Scientist: What catches my eye on this target is an arginine on a helix, in the middle of the surface our binder covers. The target is an Immunity 26/phosphotriesterase HocA family protein from Oscillospiraceae, and the binder is a 90-residue minibinder. These are the starting sequences.
Target: MENFTELISMNQSRKYPKEGDIFLVQPLPNVYYYGKVIQTQIKSRDSLVNGMNFIFVYDKSTDNKNIPDNLSDCDFLISPVIINKLPWSRGYFETIGNLCVTERERKMPFGFWNTLRKTFVNAEGITLTFKPQYWSDYGLASYAVVGEKIQAALNKK
Starting binder: SKREEFIEAIDYIKRKNKYISQVSSSEDEEEGKLFPIFFDKKKKEIITAYLYAYEDGTFELLIVKVTDEDTGEEKEVNKSIKFKKEEFEQ

A model of the two together, with the target as the first chain:
Amino acid sequence: MENFTELISMNQSRKYPKEGDIFLVQPLPNVYYYGKVIQTQIKSRDSLVNGMNFIFVYDKSTDNKNIPDNLSDCDFLISPVIINKLPWSRGYFETIGNLCVTERERKMPFGFWNTLRKTFVNAEGITLTFKPQYWSDYGLASYAVVGEKIQAALNKK
Amino acid sequence: SKREEFIEAIDYIKRKNKYISQVSSSEDEEEGKLFPIFFDKKKKEIITAYLYAYEDGTFELLIVKVTDEDTGEEKEVNKSIKFKKEEFEQ
């Protein structure tokens, strides 16, 4: 087994993710959750974060692969994530369309805990002036971690 | 590129170690090596390491120390783990 992710693989793509891309994750057969690419090519002094992608995964499910009307009223299923392109190339994230990143999404009170500096930072690693409402540890995640976070969230319902 | 190979090596390490939630870098990337910091959620430890890429396609993860996330106490480890580029696809 290449990995022990709880996500089910779908169609693969070698296209780089773009801002506003809507993608699906499939934690259970024919149960999809919507994700959205908020930022790509992050500029960071952290060499593992630099050039990577910031995504949301919304607490909105579907049983089909149709693009949603909108995601503006949805809560998040998991904390914010910075990730490489491998989940797309291996089919764990499948892009289904693009919806512009909204001003609300750009202004969401998200962030990351920089464990080494013991401070909250944005995706670029710049210290925030507030404690974010939605946060996870600052660093590069994998699609296996995304799968585990999704499973944990679903188990709490 | 060599950077892409390092990213794949990091992803491979994380896939083999399910408790490693994220990885960061402690210092700027240098030629032929990377300075990853892994976060182990089960042990609540910060793992400081070097990652070397060799000409023959071998990668070496040298775990230098672990730091207790709650207390800050450090323990020297100096453990080497070697793996090959061919393993990334498995």
């Amino acid at each position: 087994m290449e990995n022990f992710t709880e996500l089910i693989s779908m169609n693969q793509s070698r296209k780089y993710p773009k801002e506003g891309d809507i993608f699906l994750v499939q934690p259970l057969p024919n149960v999809y959750y919507y994700g959205k690419v908020i930022q790509t090519q992050i500029k960071s002094r952290d060499s593992l974060v630099n050039g990577m992608n910031f995504i949301f995964v919304y607490d909105k499910s579907t049983d089909n692969k149709n693009i949603p009307d909108n995601l503006s009223d949805c809560d998040f299923l998991i904390s914010p994530v910075i990730i490489n392109k491998l989940p797309w190339s291996r089919g764990y994230f499948e892009t289904i369309g693009n919806l512009c990143v909204t001003e609300r999404e750009r202004k969401m009170p998200f962030g990351f805990w920089n464990t080494l500096r013991k401070t909250f930072v944005n995706a670029e690693g710049i210290t925030l002036t507030f404690k974010p409402q939605y946060w996870s540890d600052y660093g590069l995640a994998s699609y296996a971690v995304v799968g585990e976070k999704i499973q944990a969230a679903l188990n709490k319902k | 590129s060599k950077r892409e190979e390092f990213i794949e090596a990091i992803d491979y390490i994380k896939r083999k170690n399910k408790y490693i939630s994220q990885v960061s870098s402690s210092e700027d990337e240098e030629e032929g090596k990377l300075f990853p910091i892994f976060f182990d959620k089960k042990k609540k430890e910060i793992i400081t390491a070097y990652l070397y890429a060799y000409e023959d396609g071998t990668f070496e993860l040298l775990i230098v120390k672990v730091t207790d996330e709650d207390t800050g106490e450090e323990k020297e480890v100096n453990k080497s783990i070697k793996f090959k580029k061919e393993e990334f696809e498995q």
How does the binder deal with that arginine?

Colleague: It's the target's R90. The binder's first helix lies across it, with D11 forming a salt bridge to it and R15 bringing a like charge close by. Around that pair, I7 reaches the target's M52 and N84, K14 meets the loop at L140 to S142, and L34 covers L48. Keep in mind that nothing here is measured: the structures are computed, and so is each binding call, from how a structure prediction model scores the interface.

Scientist: Take the starting design as the incumbent, then. What is the expected binding outcome of R3Q/K14Q/K18P/F39V?

Colleague: Probably improved binding, so this variant becomes the incumbent. On helix 1, the side chain of R3 hydrogen-bonds to the backbone of the target's S47 and N50, and Q3 only grazes them. Further along, K14 bonds to the backbone of L140 and A141, while Q14 bonds to that of L140 and S142 and also touches V145. P18, in the loop after the helix, stays at the fringe of E148, and V39 on strand 1 keeps F39's contact with T115. Glutamine's neutral, polar side chain may suit the exposed backbone at L140 to S142, but four replacements arrive together and none can be credited alone.

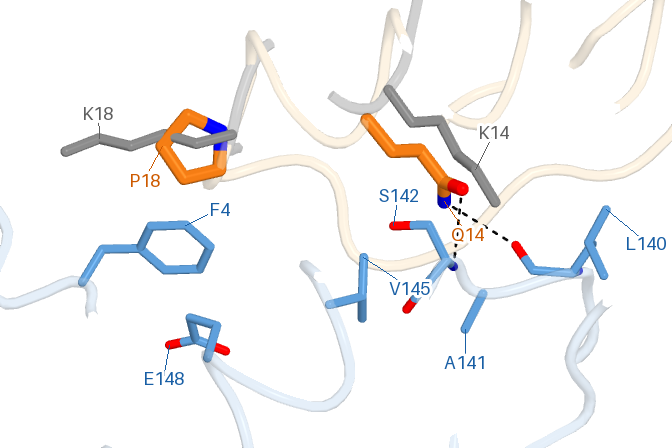
K14Q and K18P near the target's L140, A141, S142, V145 and E148, with the old side chains in gray, the new ones in orange and the target's residues in blue. Dashes in these pictures mark polar contacts in a single prediction; some don't hold up in repeat predictions, and the text doesn't count them.

Scientist: Is the E29H variant a stronger binder?

Colleague: No, it's predicted to bind about as well, and the incumbent stays. E29 sits in a binder loop against the target's S47, and H29 only brushes that residue. A hydrogen bond from the binder's S21 to D137 also disappears. Presumably this single contact at the edge carries little weight.

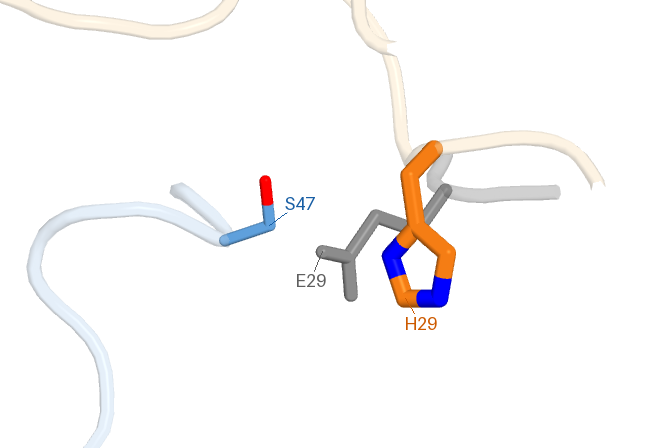
E29H beside the target's S47.

Scientist: What's the likely effect of I7R/Q22W?

Colleague: Likely a large loss in predicted binding, so it isn't kept. In the incumbent, I7 on helix 1 nestles among the target's L48, M52, N84 and L140. R7 keeps only M52 and adds a hydrogen bond to the backbone of N50. In the loop after the helix, Q22 trades D137 for L48 and L140 when it becomes W22. The whole pose shifts, and D11 loses its salt bridge with R90. A charged side chain probably fits poorly where isoleucine sat among greasy neighbors, though the pair can't be untangled.

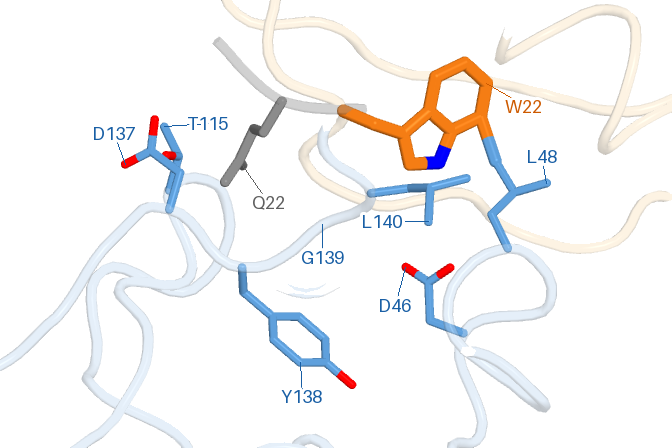
Q22W near the target's L48, D137, G139 and L140.

Scientist: True or false: relative to the incumbent, K42V would favor binding to the target.

Colleague: False; predicted binding would be unaffected, and the incumbent stands. K42 is in a loop and makes no lasting contact with the target, and neither does V42. With nothing to gain or lose there, swapping a charged side chain for a greasy one seems not to matter.

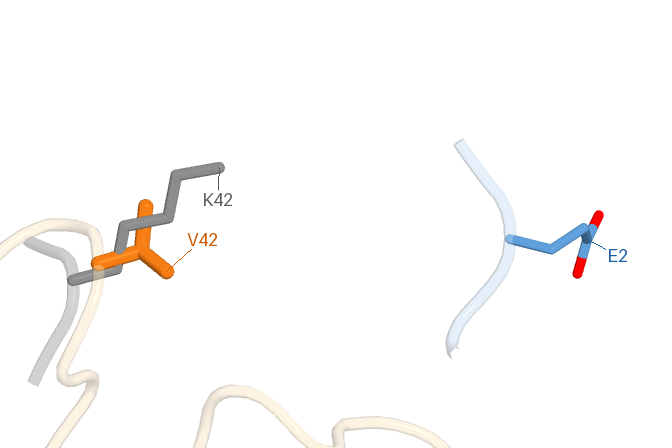
K42V, with the target's E2 as the nearest residue drawn.

Scientist: Will the target be bound less tightly after R15Q/E29D/K42Q/I46T?

Colleague: Yes, much less tightly by the prediction, so the variant is dropped. R15, on helix 1, lies against the target's Y143 and A144 despite the like charge of R90 nearby, whereas Q15 only skims R90. D29 does hydrogen-bond to S47. On strand 2, T46 gives up I46's contact with T115, and position 42 touches nothing either way. The shorter Q15 and smaller T46 may simply reach less of the target, but the four replacements can't be separated.

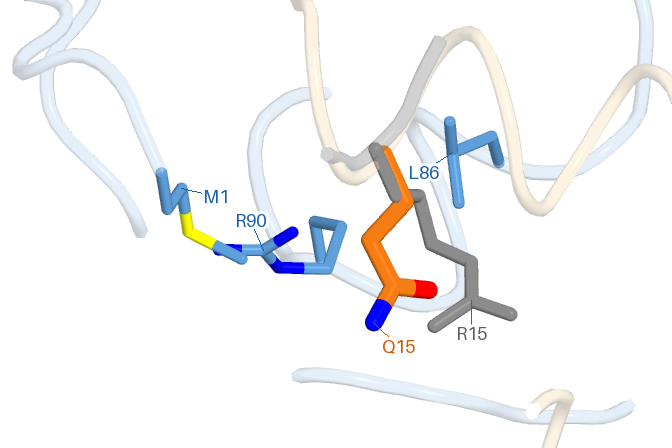
R15Q near the target's L86 and R90, with the old binder laid onto the new pose.

Scientist: What is the expected binding outcome of E29K?

Colleague: Probably unchanged binding, so the incumbent remains. The contact between E29 and the target's S47 goes, and K29 puts nothing steady in its place. Even reversing the charge is tolerated in the prediction, which again suggests that this loop position contributes little by itself.

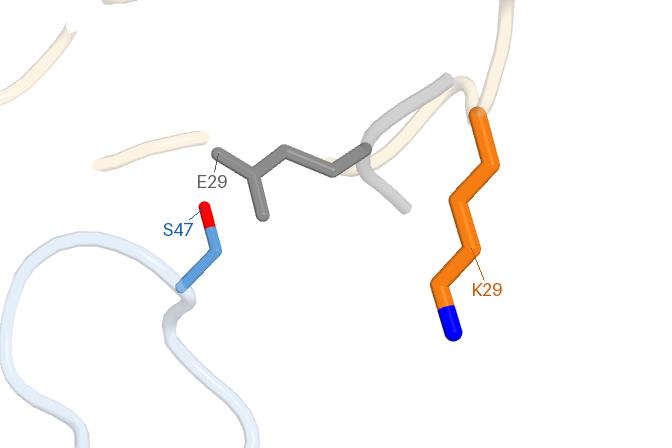
E29K beside the target's S47.

Scientist: Is the I10V/V23L/I37F/K41I variant a stronger binder?

Colleague: No, it's predicted to be a weaker binder, and it isn't carried forward. V10 on helix 1 still meets the target's L48, and F37 on strand 1 still meets L116. The loops change more. V23 pairs backbone to backbone with L140 and rests on L48; L23 does neither and turns to D137, leaving Q22 to take over both contacts. K41 has a salt bridge with D137, but I41 sits by V145 and E148 instead. The pose shifts too. Isoleucine can't answer D137's charge, which may be part of the cost, but the replacements come as a set.

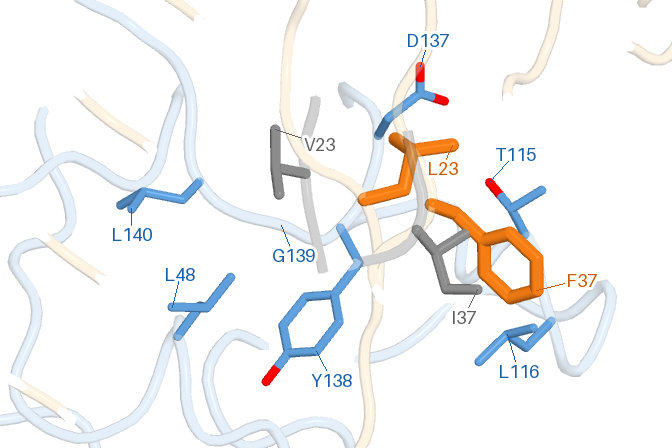
V23L and I37F near the target's L48, L116, D137 and L140.

Scientist: What's the likely effect of R15D?

Colleague: Likely a loss in predicted binding, this time from one replacement alone, so R15 stays. On paper D15 looks attractive: it forms a salt bridge with the target's R90, hydrogen-bonds to Y143 and touches L86. But the pose shifts, D11 gives up its own salt bridge with R90 for a hydrogen bond to N84, and I7 loses N84. My inference is that the new acid takes over a partner D11 already has, so little is added.

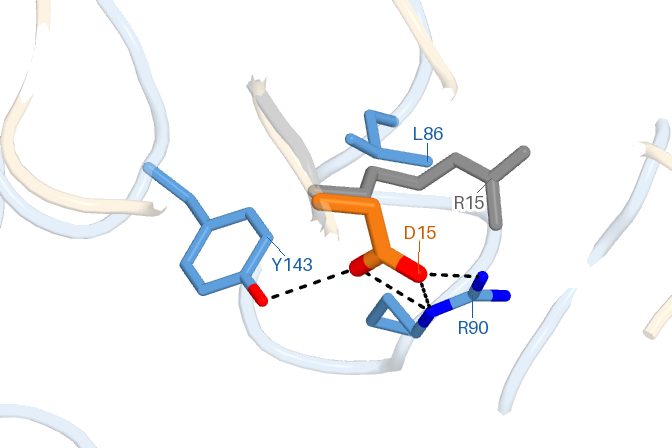
R15D near the target's L86, R90 and Y143, with the old binder laid onto the new pose.

Scientist: True or false: relative to the incumbent, D11K/R15Q/I20F/L34E would favor binding to the target.

Colleague: False; it would strongly disfavor binding, according to the prediction. The model can't settle on where this variant sits, so its new contacts can't be read. What is at stake is clear from the incumbent: D11's salt bridge with R90, R15's contact with Y143 and A144, and L34's cover over L48, while I20 just skims V145. K11 would set a positive charge by R90, and E34 a charge against greasy L48. Either could hurt, but the blame can't be divided.

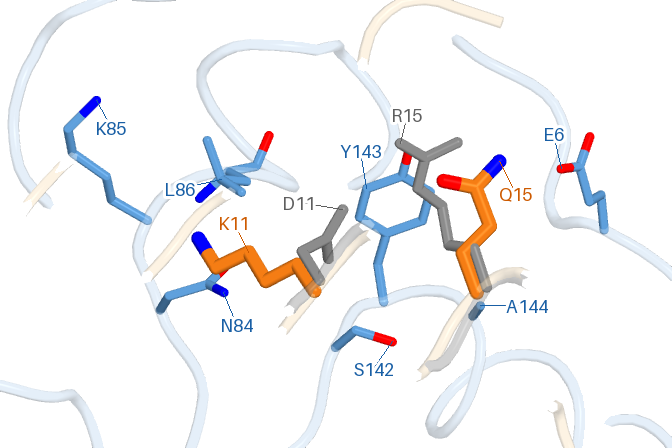
D11K and R15Q near the target's L86, Y143 and A144, with the variant laid onto the earlier design's pose.

Scientist: Will the target be bound less tightly after Q14I/Q22D?

Colleague: Yes, less tightly by the prediction, and the incumbent holds. Q14's side chain hydrogen-bonds to the backbone of the target's L140 and S142; I14 keeps only a contact with S142. D22 stays by D137 and G139 and gains a salt bridge with K149, despite the like charge of D137. Elsewhere, D11 loses its salt bridge with R90. Isoleucine's side chain can't hydrogen-bond, a likely handicap here, though D22 arrives at the same time.

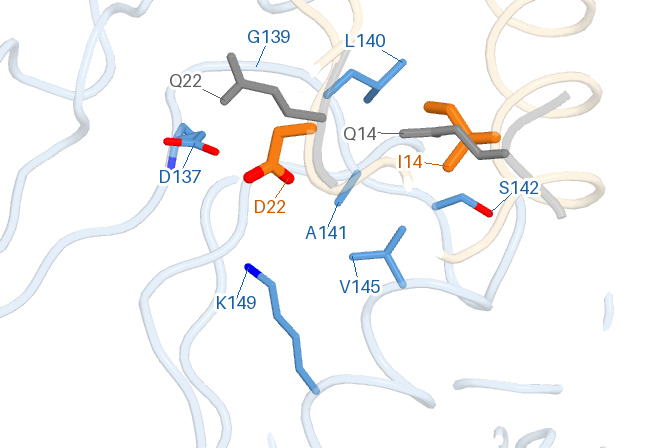
Q14I and Q22D near the target's D137, L140, S142 and K149.

Scientist: What is the expected binding outcome of K16R?

Colleague: Probably improved binding, so R16 joins the incumbent. The contacts don't explain it. Position 16 is on helix 1 but has no steady contact with the target before or after, and the only listed change is a lost hydrogen bond between the binder's S25 and the target's S47. The positive charge is kept, and I'd leave the reason open.

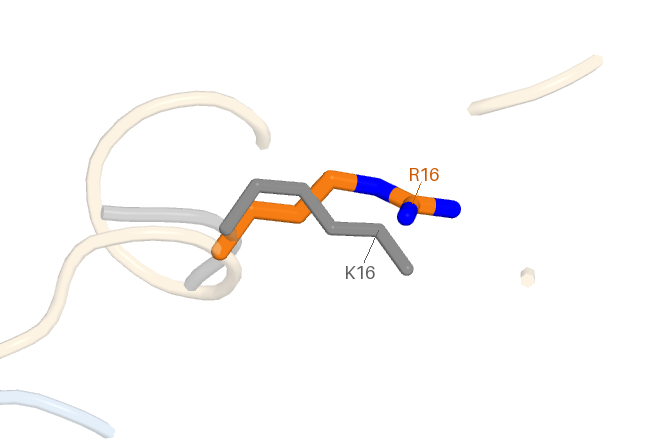
K16R, with no target residue close enough to be drawn.

Scientist: Is the R15L/E29A/L34F/F88Y variant a stronger binder?

Colleague: No, it's predicted to be a much weaker binder, and it goes no further. L15 keeps the target's Y143 but loses A144. A29 drops E29's hydrogen bond to S47. F34 covers S47 as well as L48, and Y88, near the binder's end, gains a hydrogen bond to R90. Against those gains, D11 loses its salt bridge with R90 and V23 its contact with L48. The new contacts apparently don't make up for the lost ones, but no single replacement can be blamed.

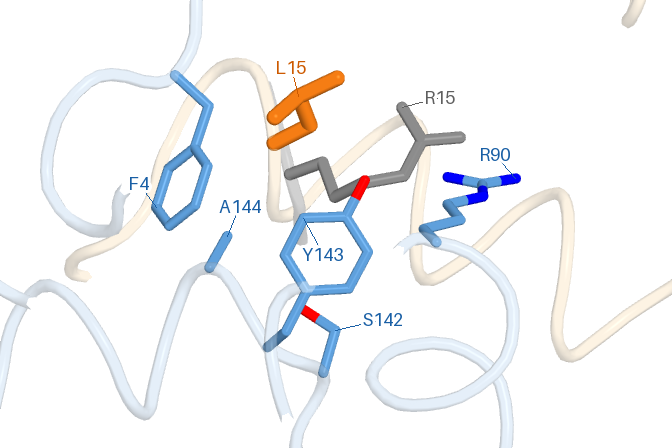
R15L near the target's F4, R90, Y143 and A144.

Scientist: What's the likely effect of Y19S?

Colleague: Likely a loss in predicted binding, so Y19 stays. It's a lone replacement, in the loop after helix 1, and neither Y19 nor S19 holds a steady contact with the target. Serine is far smaller and lacks the aromatic ring, but the contacts don't show why that should matter.

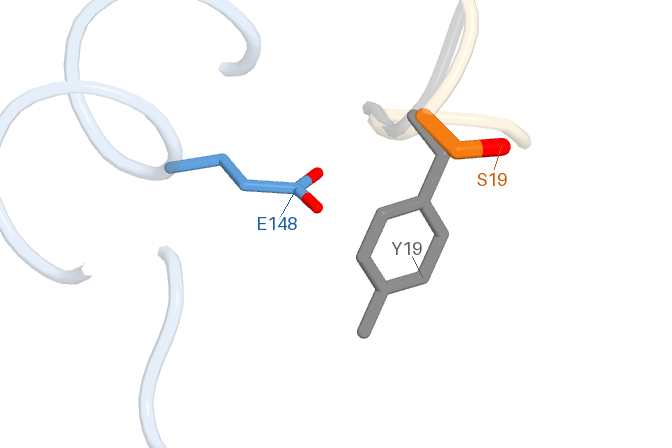
Y19S, with the target's E148 drawn nearby.

Scientist: True or false: relative to the incumbent, Q22E would favor binding to the target.

Colleague: True, by the prediction, and E22 enters the incumbent. Q22 touches the target's D137 and G139. E22 keeps both, extends to L140 and A141, and forms a salt bridge with K149. It also sits near the like charge of D137, but the attraction to K149 probably outweighs that. Here the replacement is tested alone, unlike D22, which came with I14.

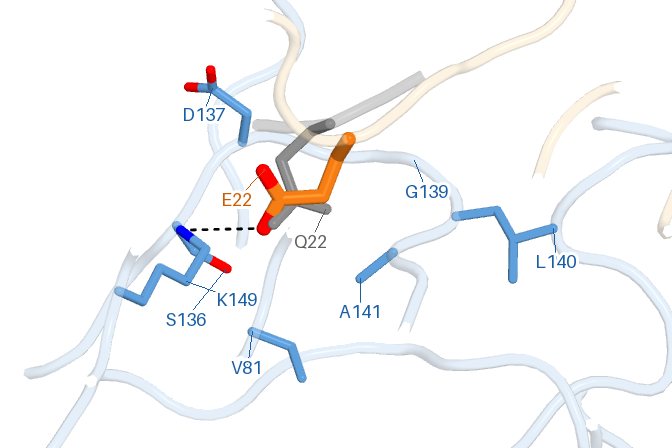
Q22E near the target's D137, G139, L140, A141 and K149.

Scientist: Will the target be bound less tightly after I7A/R15K/E69D/E87M?

Colleague: Yes, much less tightly by the prediction, so the incumbent is unchanged. A7 gives up I7's contacts with the target's L48, M52 and L140, and just skims N84 and L86. K15 keeps A144 and meets F4 but leaves Y143. In the loops, D69 gains a salt bridge with K118, while position 87 touches nothing either way. Alanine is probably too small to fill isoleucine's place, though its share of the loss isn't isolated.

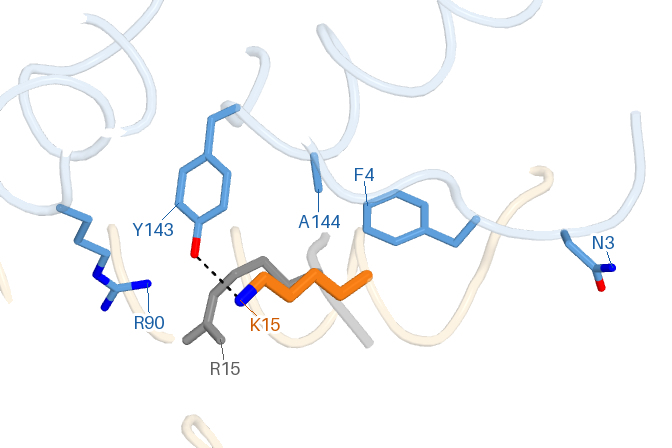
R15K near the target's F4, R90, Y143 and A144.

Scientist: What is the expected binding outcome of I13L/S21G?

Colleague: Probably improved binding, so both replacements are carried forward. Neither makes much direct contact: position 13 on helix 1 has none before or after, and G21, in the following loop, only skims the target's L140 and V145. The listed gains are at neighbors, with Q14 touching A141 and P18 settling against A144 and E148. Any benefit may therefore be indirect, and the two can't be told apart.

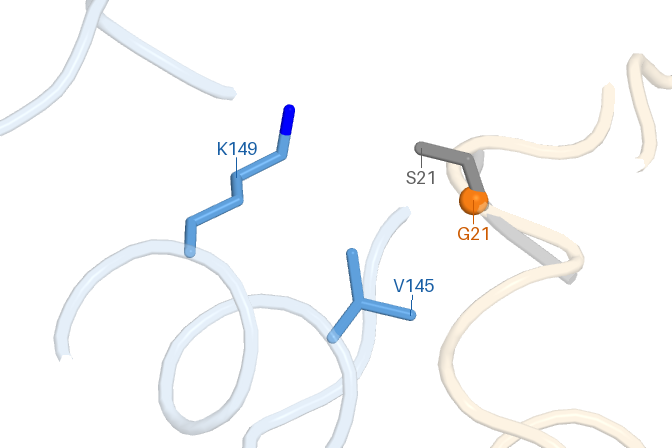
S21G near the target's V145 and K149.

Scientist: Is the E87D variant a stronger binder?

Colleague: No, it's predicted to bind about as well, and the incumbent stays. Position 87, in the loop near the binder's end, has no steady contact with the target as either residue. The negative charge is kept, so little change is unsurprising.

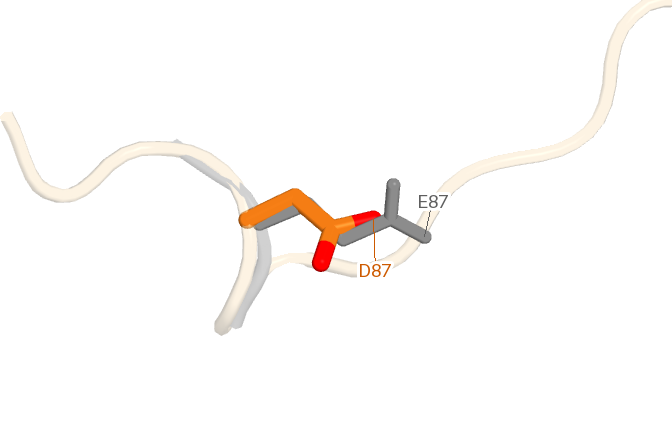
E87D, with no target residue close enough to be drawn.

Scientist: So which design is the overall best?

Colleague: The incumbent after I13L/S21G, predicted to bind far better than the start. It carries R3Q/K14Q/K18P/F39V, K16R, Q22E and I13L/S21G.
Final binder: SKQEEFIEAIDYLQRRNPYIGEVSSSEDEEEGKLFPIFVDKKKKEIITAYLYAYEDGTFELLIVKVTDEDTGEEKEVNKSIKFKKEEFEQ

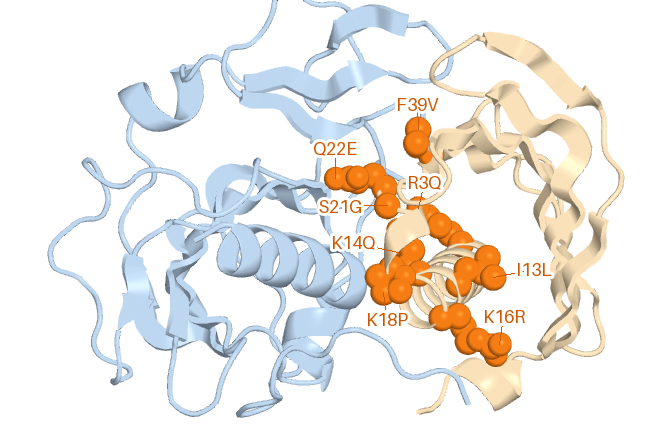
The whole final complex, with the target in pale blue, the binder in pale orange and the side chains that differ from the start as orange spheres.

Scientist: What does this target want from a binder, then?

Colleague: The predictions favor a first helix that matches the surface residue by residue. Position 7 wants a bulky, greasy side chain among L48, M52, N84 and L140; arginine and alanine both appear in much weaker variants, though never alone. Position 11 wants an acid for R90, and that salt bridge is missing from several of the weaker variants. Position 14 suits glutamine, which can hydrogen-bond to the backbone at L140 and S142.

Position 15 is best left as arginine, lying along Y143 and A144. Aspartate is predicted to be worse on its own, and glutamine, leucine and lysine appear only in combinations that fare much worse. In the next loop, glutamate at 22 pairs with K149, the clearest gain from a single replacement that the contacts help explain. Y19 is worth keeping, even if the reason is unclear.

More tentatively, keep K41 opposite D137 and a greasy residue at 34 over L48. Positions 29, 42 and 87 tolerate the single replacements tried, so they offer little leverage. Above all, avoid giving R90 a second acid at 15 or judging a replacement by its new contacts alone: several variants gain bonds and are still predicted to bind less well.